# A minibinder against the ferric uptake regulation protein of Paludibacter

## The target surface

The binder covers a mostly helical surface on the ferric uptake regulation protein of an unclassified Paludibacter, where nonpolar and aromatic side chains lie among glutamates and basic loop residues. The target sequence may represent a single domain of the protein.

Target sequence: MKEEPVQPSPIELFTEYLIRHKHRKTPERFAILEKIYGIDGHFNAEELYEQMQHEYRVSLATVYNTLDLLHDAALIVKHQFDGQPAQYEKALGSSMHNHSVCTVCGRIKEFTDKKILMAIKAKEFANFESTHYSLYIYGVCKKCQKKKKQIKKSI

Starting design, a minibinder of 64 residues: NNHSRKFRALLYKTAILALKAGRKDPEYAKRGRKLEKKAEKSKDEEKAKKEIRKMKKELEKVLQ

Here is the predicted structure of the unmutated complex.
Amino acid sequence: MKEEPVQPSPIELFTEYLIRHKHRKTPERFAILEKIYGIDGHFNAEELYEQMQHEYRVSLATVYNTLDLLHDAALIVKHQFDGQPAQYEKALGSSMHNHSVCTVCGRIKEFTDKKILMAIKAKEFANFESTHYSLYIYGVCKKCQKKKKQIKKSI
Amino acid sequence: NNHSRKFRALLYKTAILALKAGRKDPEYAKRGRKLEKKAEKSKDEEKAKKEIRKMKKELEKVLQ
């Protein structure tokens, strides 16, 4: 054997999911998957739809329906926070699942950190095979820290 | 159906190109759907791959 089998690509995994769950295999669904896997970071459904319109004729309804399928297939991660539209990101090939969340403005930023990743990878779970993680760190962004400081000065 | 993972990936990646080209001329989207339907019914995977790669090359020229 030349090499171990290459891990399945997102399109291969989605194809197997669609077959197994008896969903139609439409080009629009695969085009949405491809677009998502070219995005680094978060997006909402309407941002994705607008980007799709540059290259494809797909409806907003098709975008939402495909996001549901991709989420069920574990090919995207869905983030839902109070007062914000749902945010999504690719599940595979994302280097990081670390997020900082500003408790004042609600802004979410992704970040990478080798030490955090190594610590999580070193953790062994009894009778459990981990596949991925999401880490959320809550605080106050610098913009909101500045705004708070300026308010205090003006009193 | 009994097609390999790589065959299906090639097929659906080519179908995406046909959809994209169909924005310029709807006939490409039609041809892509025809190719997909024919390829899914094919019992000869290597013959079907040949046809898919031929259309892929044509679509890549159109999308240049």

The binder's first helix supplies nearly all of the starting interface. Its early turns meet target P8, I11, E12, T15, E16 and I19, its middle lies against target K25, P27, F30 and A31, and its far end reaches target Q53, E55 and Y56. The second helix approaches target K25.

All structures and binding outcomes described here are computed, and none has been measured. Each step applies one or more mutations to the parent sequence, meaning the best design so far, and is judged against that parent.

## Along the first helix

Step 1 introduces R5N+A15V, and the modelled complex seems more loosely bound. In the parent, binder R5 rests against target P8 and E12 and forms a salt bridge with target E16, while binder A15 sits on target P27. The variant has no reliably predicted pose, so its contacts are unknown. The shorter, neutral asparagine cannot keep the salt bridge, and branched valine suits a helix less well than alanine, but either mutation could be responsible.

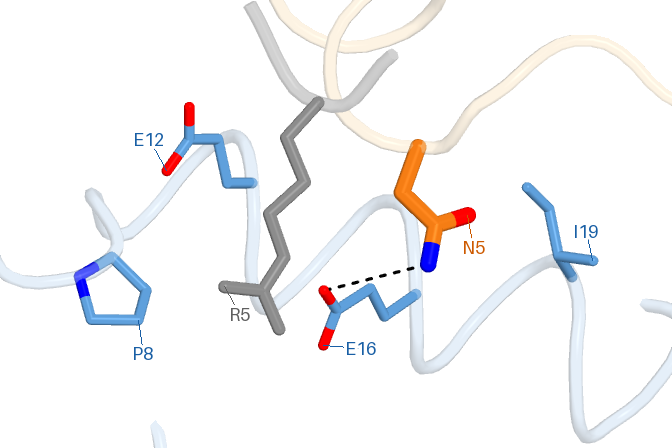
Binder R5N beside target P8, E12, E16 and I19, with the old side chain in gray, the new one in orange and target residues in blue. Only one of the repeated predictions is pictured each time, with dashes for its possible hydrogen bonds; a bond that most other predictions lack is treated as absent in the text.

In step 2, the I16Y mutation compromises predicted affinity for the target. Binder I16 lies at the center of the interface, nestled among target F30, A31, E34 and Y56. The model cannot place the tyrosine variant with confidence. A plausible reading is that a rigid ring with a polar tip fits poorly in a space that accommodates compact isoleucine.

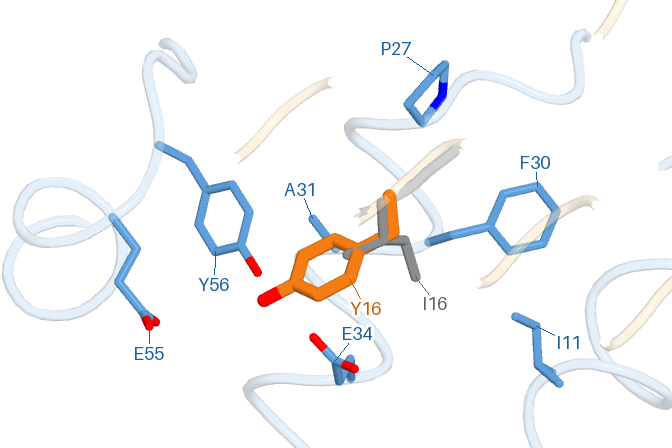
Binder I16Y, laid onto the earlier design's pose, among target residues including F30, A31, E34 and Y56.

The R5Q+K6R form of the binder, in step 3, is expected to grip the target less tightly. Glutamine removes the charge with which binder R5 pairs with target E16, whereas binder K6 only grazes target E12 and stays positive as arginine. No dependable pose emerges. Together with step 1, this suggests a role for the R5 salt bridge, although neither step changes that position alone.

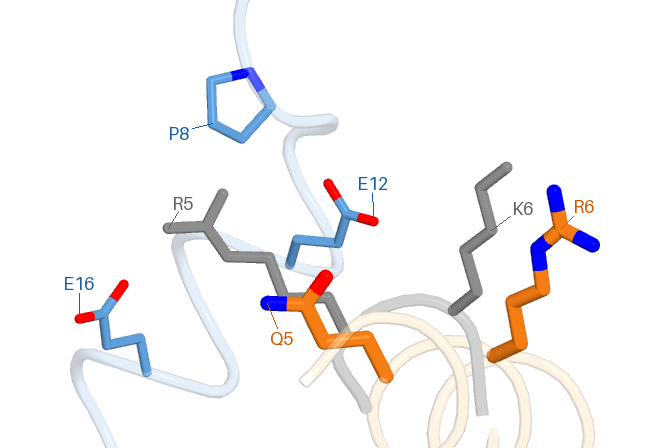
Binder R5Q+K6R near target P8, E12 and E16.

Step 4 makes A15M+R23F, a variant that probably binds more strongly according to the model. Binder M15 lies on target P27, as the alanine does. At the far end of the helix, binder R23 contacts target E55 and Y56 and hydrogen-bonds to the backbone of target Q53. F23 gives up that bond but spreads across target H54, E55, Y56 and R57, adding a backbone hydrogen bond with R57. The flat ring may cover this helix end and loop more snugly than a flexible arginine, though the methionine could also contribute. Both mutations enter the parent sequence.

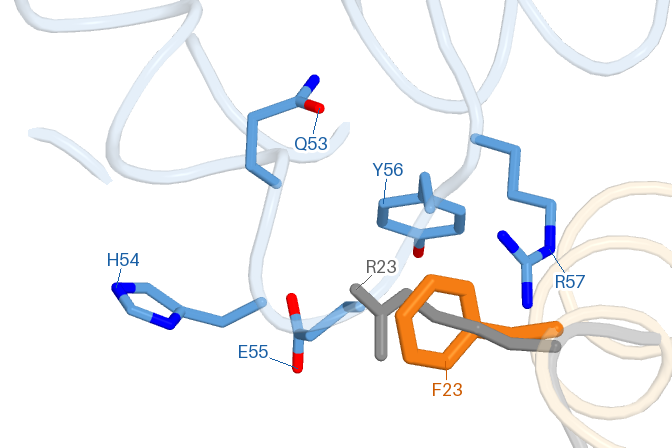
Binder R23F with target Q53, H54, E55, Y56 and R57.

## The middle of the first helix

Per the model, binding after Y12W in step 5 moves sharply downward relative to the parent. Binder Y12 sits between two target helices, touching target I11, T15, K25 and F30. The tryptophan variant has no well-defined placement. Since both side chains are aromatic, the larger shape of the indole or the loss of the hydroxyl may be the difficulty.

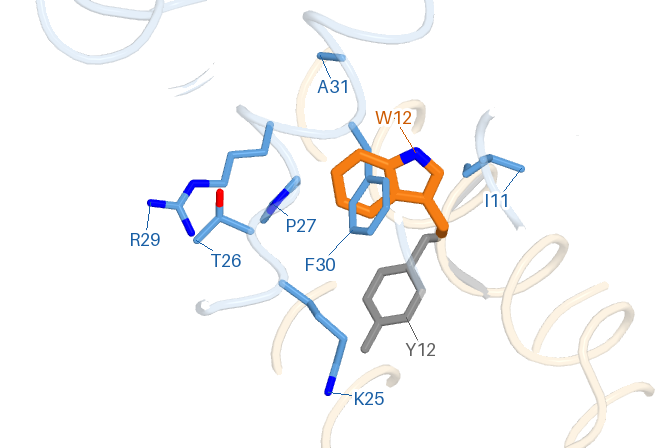
Binder Y12W, laid onto the earlier design's pose, near target residues including I11, K25, P27 and F30.

With L19F in step 6, the predicted complex seems much more loosely bound. Binder L19 fits against target P27, E28 and Y56, and the position of the variant is uncertain. Phenylalanine preserves the nonpolar character, so the loss points to shape: a broad ring may not fit where the forked tip of leucine does.

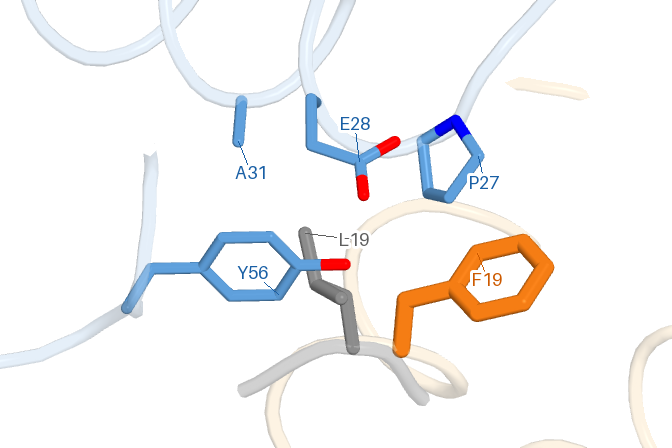
Binder L19F with target P27, E28, A31 and Y56.

The Y12K mutation of step 7 severely compromises computed affinity. It removes the binder ring that lies against target I11, T15, K25 and F30, and no trustworthy pose remains. Lysine offers less nonpolar surface and would bring a positive charge close to target K25, either of which could be unfavorable.

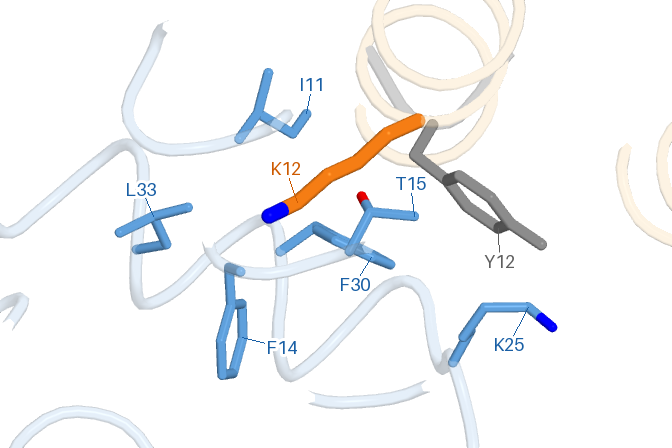
Binder Y12K, laid onto the earlier design's pose, near target residues including I11, T15, K25 and F30.

## Around target I11, E12 and K25

In step 8, the A9L form of the binder is predicted to grip the target less tightly. Binder A9, early in the first helix, lies against target E12, whereas L9 only brushes target I11. Binder R5 switches its salt bridge from target E16 to E12, and binder R8 leaves target T15 and I19. Binder R33 gains contact with target P27 and a salt bridge with target E28. These scattered changes suggest that the larger side chain shifts the binder, and that the new contacts do not repay the lost ones.

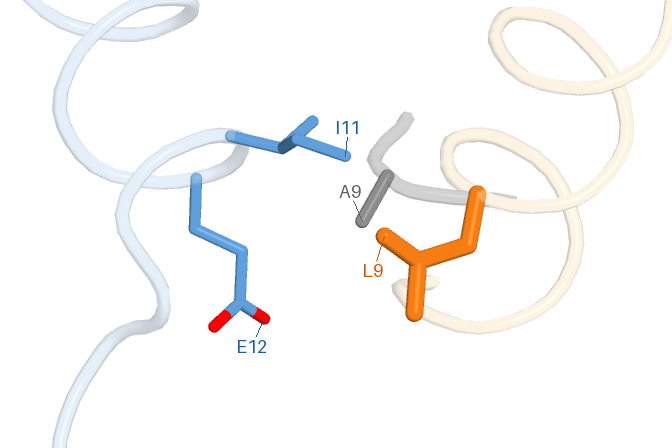
Binder A9L beside target I11 and E12.

The K13E variant of step 9 probably binds less strongly, by the model's estimate. Binder K13, in the first helix, leans on target I11, while E13 keeps no consistent contact with the target. Glutamate has a shorter hydrocarbon stem, and its negative charge may be unwelcome on a surface that includes target E12 and E34.

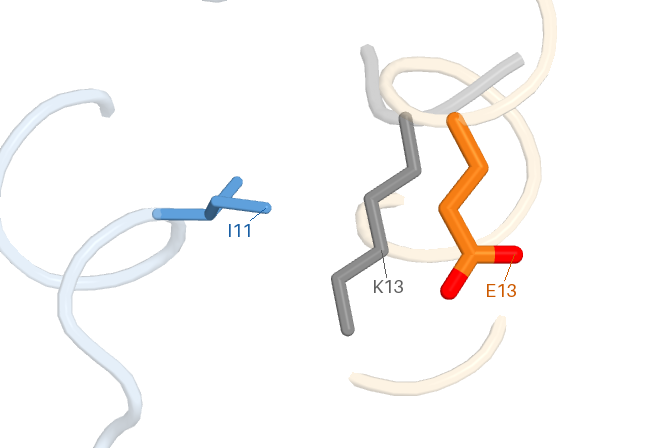
Binder K13E beside target I11.

Step 10 introduces E40M, and modelled binding moves upward. Binder E40, on the second helix, forms a salt bridge with target K25 in the starting design but hardly reaches it in the current parent. M40 has no persistent target contact, so direct contacts do not explain the gain. Removing a negative charge near an acidic surface is one possible cause. E40M is carried forward with A15M+R23F.

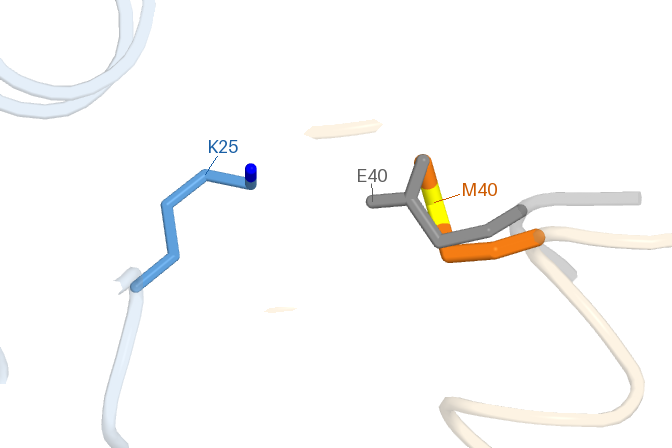
Binder E40M and target K25.

With R5Y+A9R in step 11, the computed complex seems far more loosely bound. In this parent, binder R5 pairs with target E16 and binder A9 rests on target E12. The variant cannot be positioned reliably. Tyrosine forfeits the salt bridge, and arginine may crowd position 9 despite a charge that complements target E12. Both ideas agree with earlier steps, but their effects cannot be separated here.

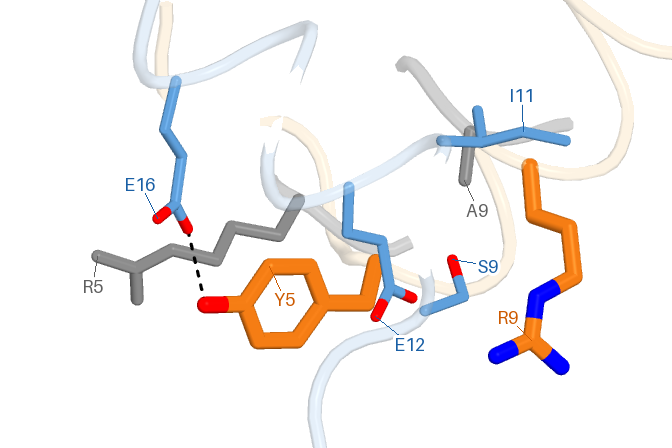
Binder R5Y+A9R with target S9, I11, E12 and E16.

In step 12, the Y12D+K20R mutations greatly reduce predicted affinity. Binder Y12 now contacts target T15, K25 and F30, while binder K20 lies along target E55 and Y56 and forms a salt bridge with E55. The model gives no clear pose for the variant. Arginine retains the positive charge, so replacing a ring with a small acid seems the likelier cause, although K20R is not tested alone.

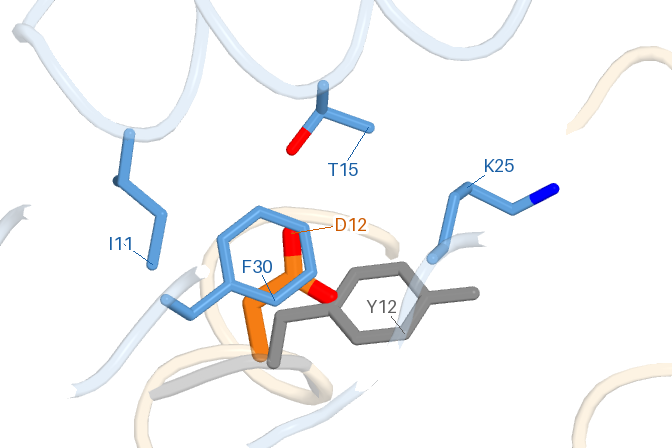
Binder Y12D, laid onto the earlier design's pose, with target I11, T15, K25 and F30.

Step 13 applies Y12W to the parent that now carries E40M, and this form is expected to grip the target much less tightly. The binder's tyrosine rests on target T15, K25 and F30, whereas the tryptophan variant again lacks a reliable placement. The agreement with step 5 suggests a local mismatch that the change on the second helix does not relieve.

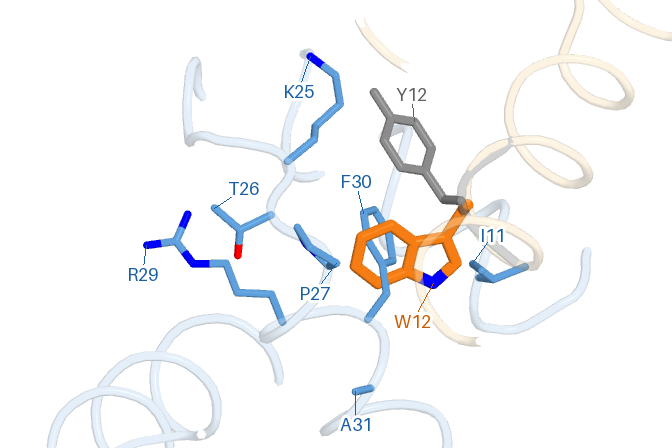
Binder Y12W, superimposed on the earlier design's pose, with target residues including K25, T26, P27 and F30.

The E36Q variant of step 14 is predicted to bind far less strongly. Binder E36, on the second helix, makes only glancing contact with target K25. Q36 hydrogen-bonds to the backbone of that lysine, while binder A9 loses contact with target E12. These small changes do not account for so large a loss. The glutamate's charge may help stabilize the lysine-rich binder itself, and a new hydrogen bond evidently does not guarantee a better prediction.

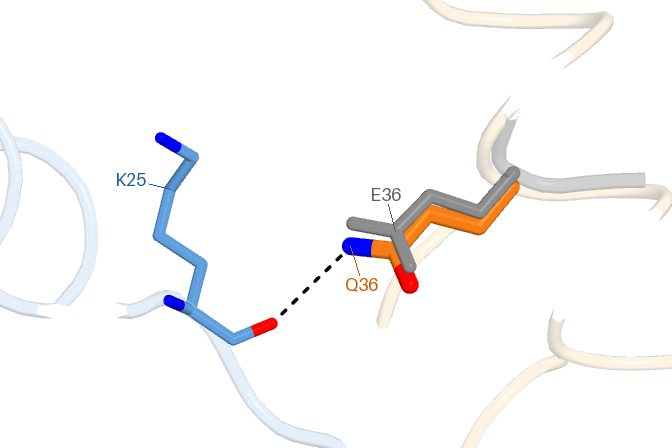
Binder E36Q and target K25.

## Facing target I11, T15, I19 and F30

Per the model, binding after R8Y in step 15 moves sharply upward. Binder R8, early in the first helix, lies across target T15 and I19, and Y8 keeps the same partners. Binder Y12 meanwhile loses contact with target T15. The gain may therefore reflect the quality of the packing, since a ring can cover the threonine methyl group and the isoleucine with a broader nonpolar face than arginine offers. R8Y joins the parent sequence.

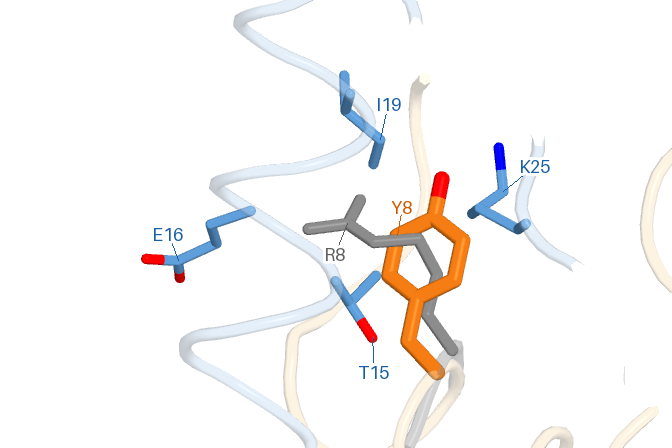
Binder R8Y with target T15, E16, I19 and K25.

With K13I in step 16, the modelled complex seems more loosely bound. Both the old and new binder side chains rest on target I11, so keeping that contact is not sufficient. Isoleucine here and glutamate in step 9 both remove a positive charge, which suggests that lysine helps through attraction to the acidic target surface.

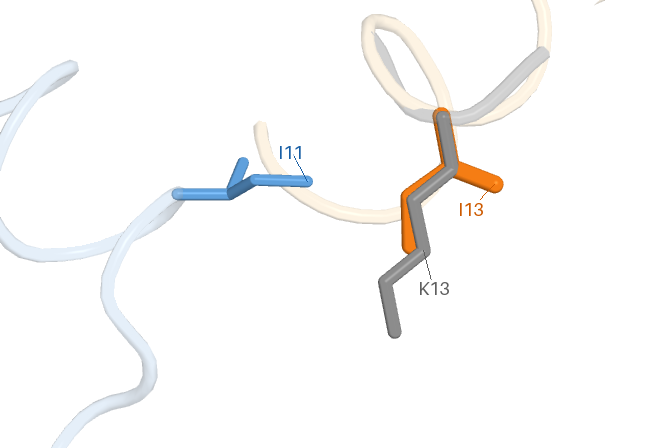
Binder K13I beside target I11.

In step 17, the I16M mutation strongly compromises predicted affinity. Binder M16 touches target F30, A31, E34 and Y56, just as isoleucine does, and binder K13 even gains a salt bridge with target E34. The contacts alone leave the loss unexplained. Considered with I16Y, it suggests that the site prefers a short, branched side chain to a longer one, whether flexible or aromatic.

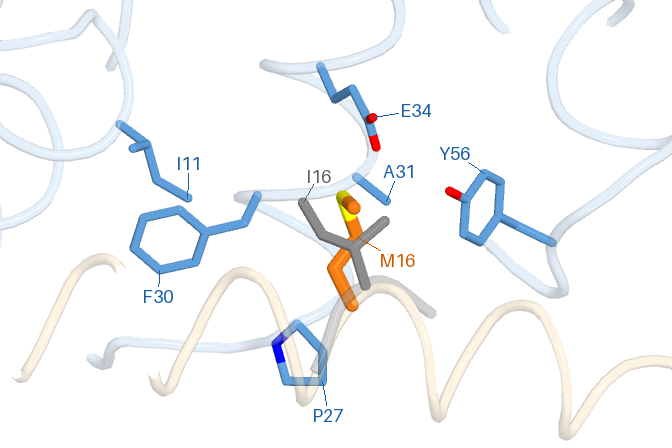
Binder I16M among target I11, P27, F30, A31, E34 and Y56.

The Y8V form of the binder, in step 18, is computed to grip the target less tightly. Binder Y8 spans target T15 and I19, but V8 reaches only T15. Valine is nonpolar but short, while the original arginine is long but charged, so tyrosine may succeed by combining reach with a broad packing surface. The parent keeps Y8.

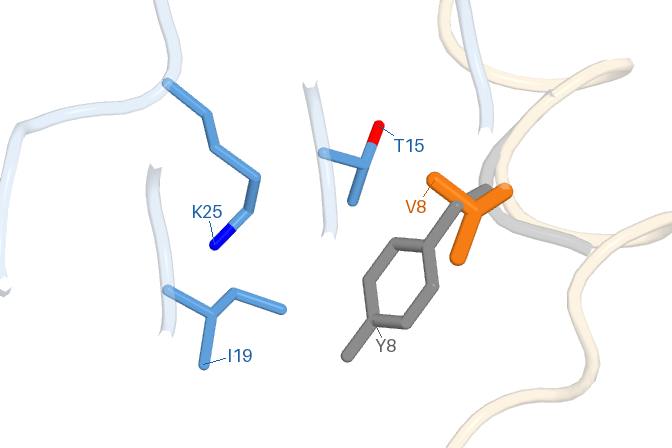
Binder Y8V with target T15, I19 and K25.

## The whole interface

The best design overall is the one from step 15, carrying R8Y+A15M+R23F+E40M. Its predicted binding is far better than that of the starting design, and its interface is modelled with confidence.

Final sequence: NNHSRKFYALLYKTMILALKAGFKDPEYAKRGRKLEKKAMKSKDEEKAKKEIRKMKKELEKVLQ

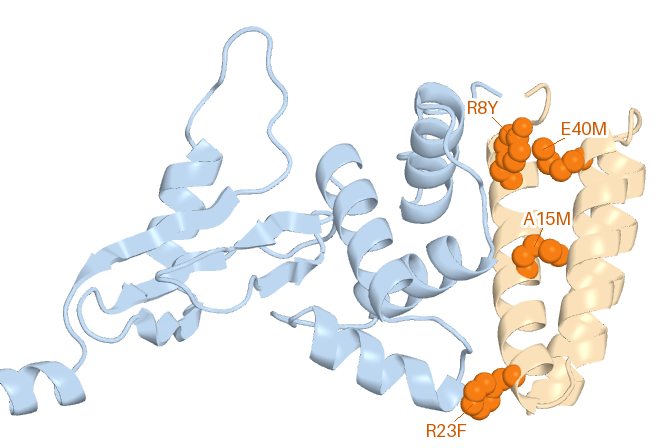
The whole final complex, with the target in pale blue, the binder in pale orange and the side chains that differ from the start as orange spheres.

The predictions favor a binder whose first helix presents a closely fitted, largely nonpolar center: Y12 against target K25 and F30, I16 among target F30, A31, E34 and Y56, and L19 against target P27, E28 and Y56. On either side they favor aromatic rings, with binder Y8 over target T15 and I19 and binder F23 over target H54 to R57. The support for F23 is shared with binder M15, which lies on target P27.

Along the rim, the predictions favor keeping binder K13 beside target I11. They are also consistent with keeping the salt bridges from binder R5 to target E16 and from binder K20 to target E55, though that evidence comes from paired mutations. On the binder's second helix, they prefer glutamate to glutamine at position 36 and methionine to glutamate at position 40, for reasons the contacts leave open. They argue against adding bulk at binder A9, removing positive charge from the rim at positions 5 and 13, and disturbing positions 12, 16 and 19, where even chemically similar replacements bring large losses in predicted binding.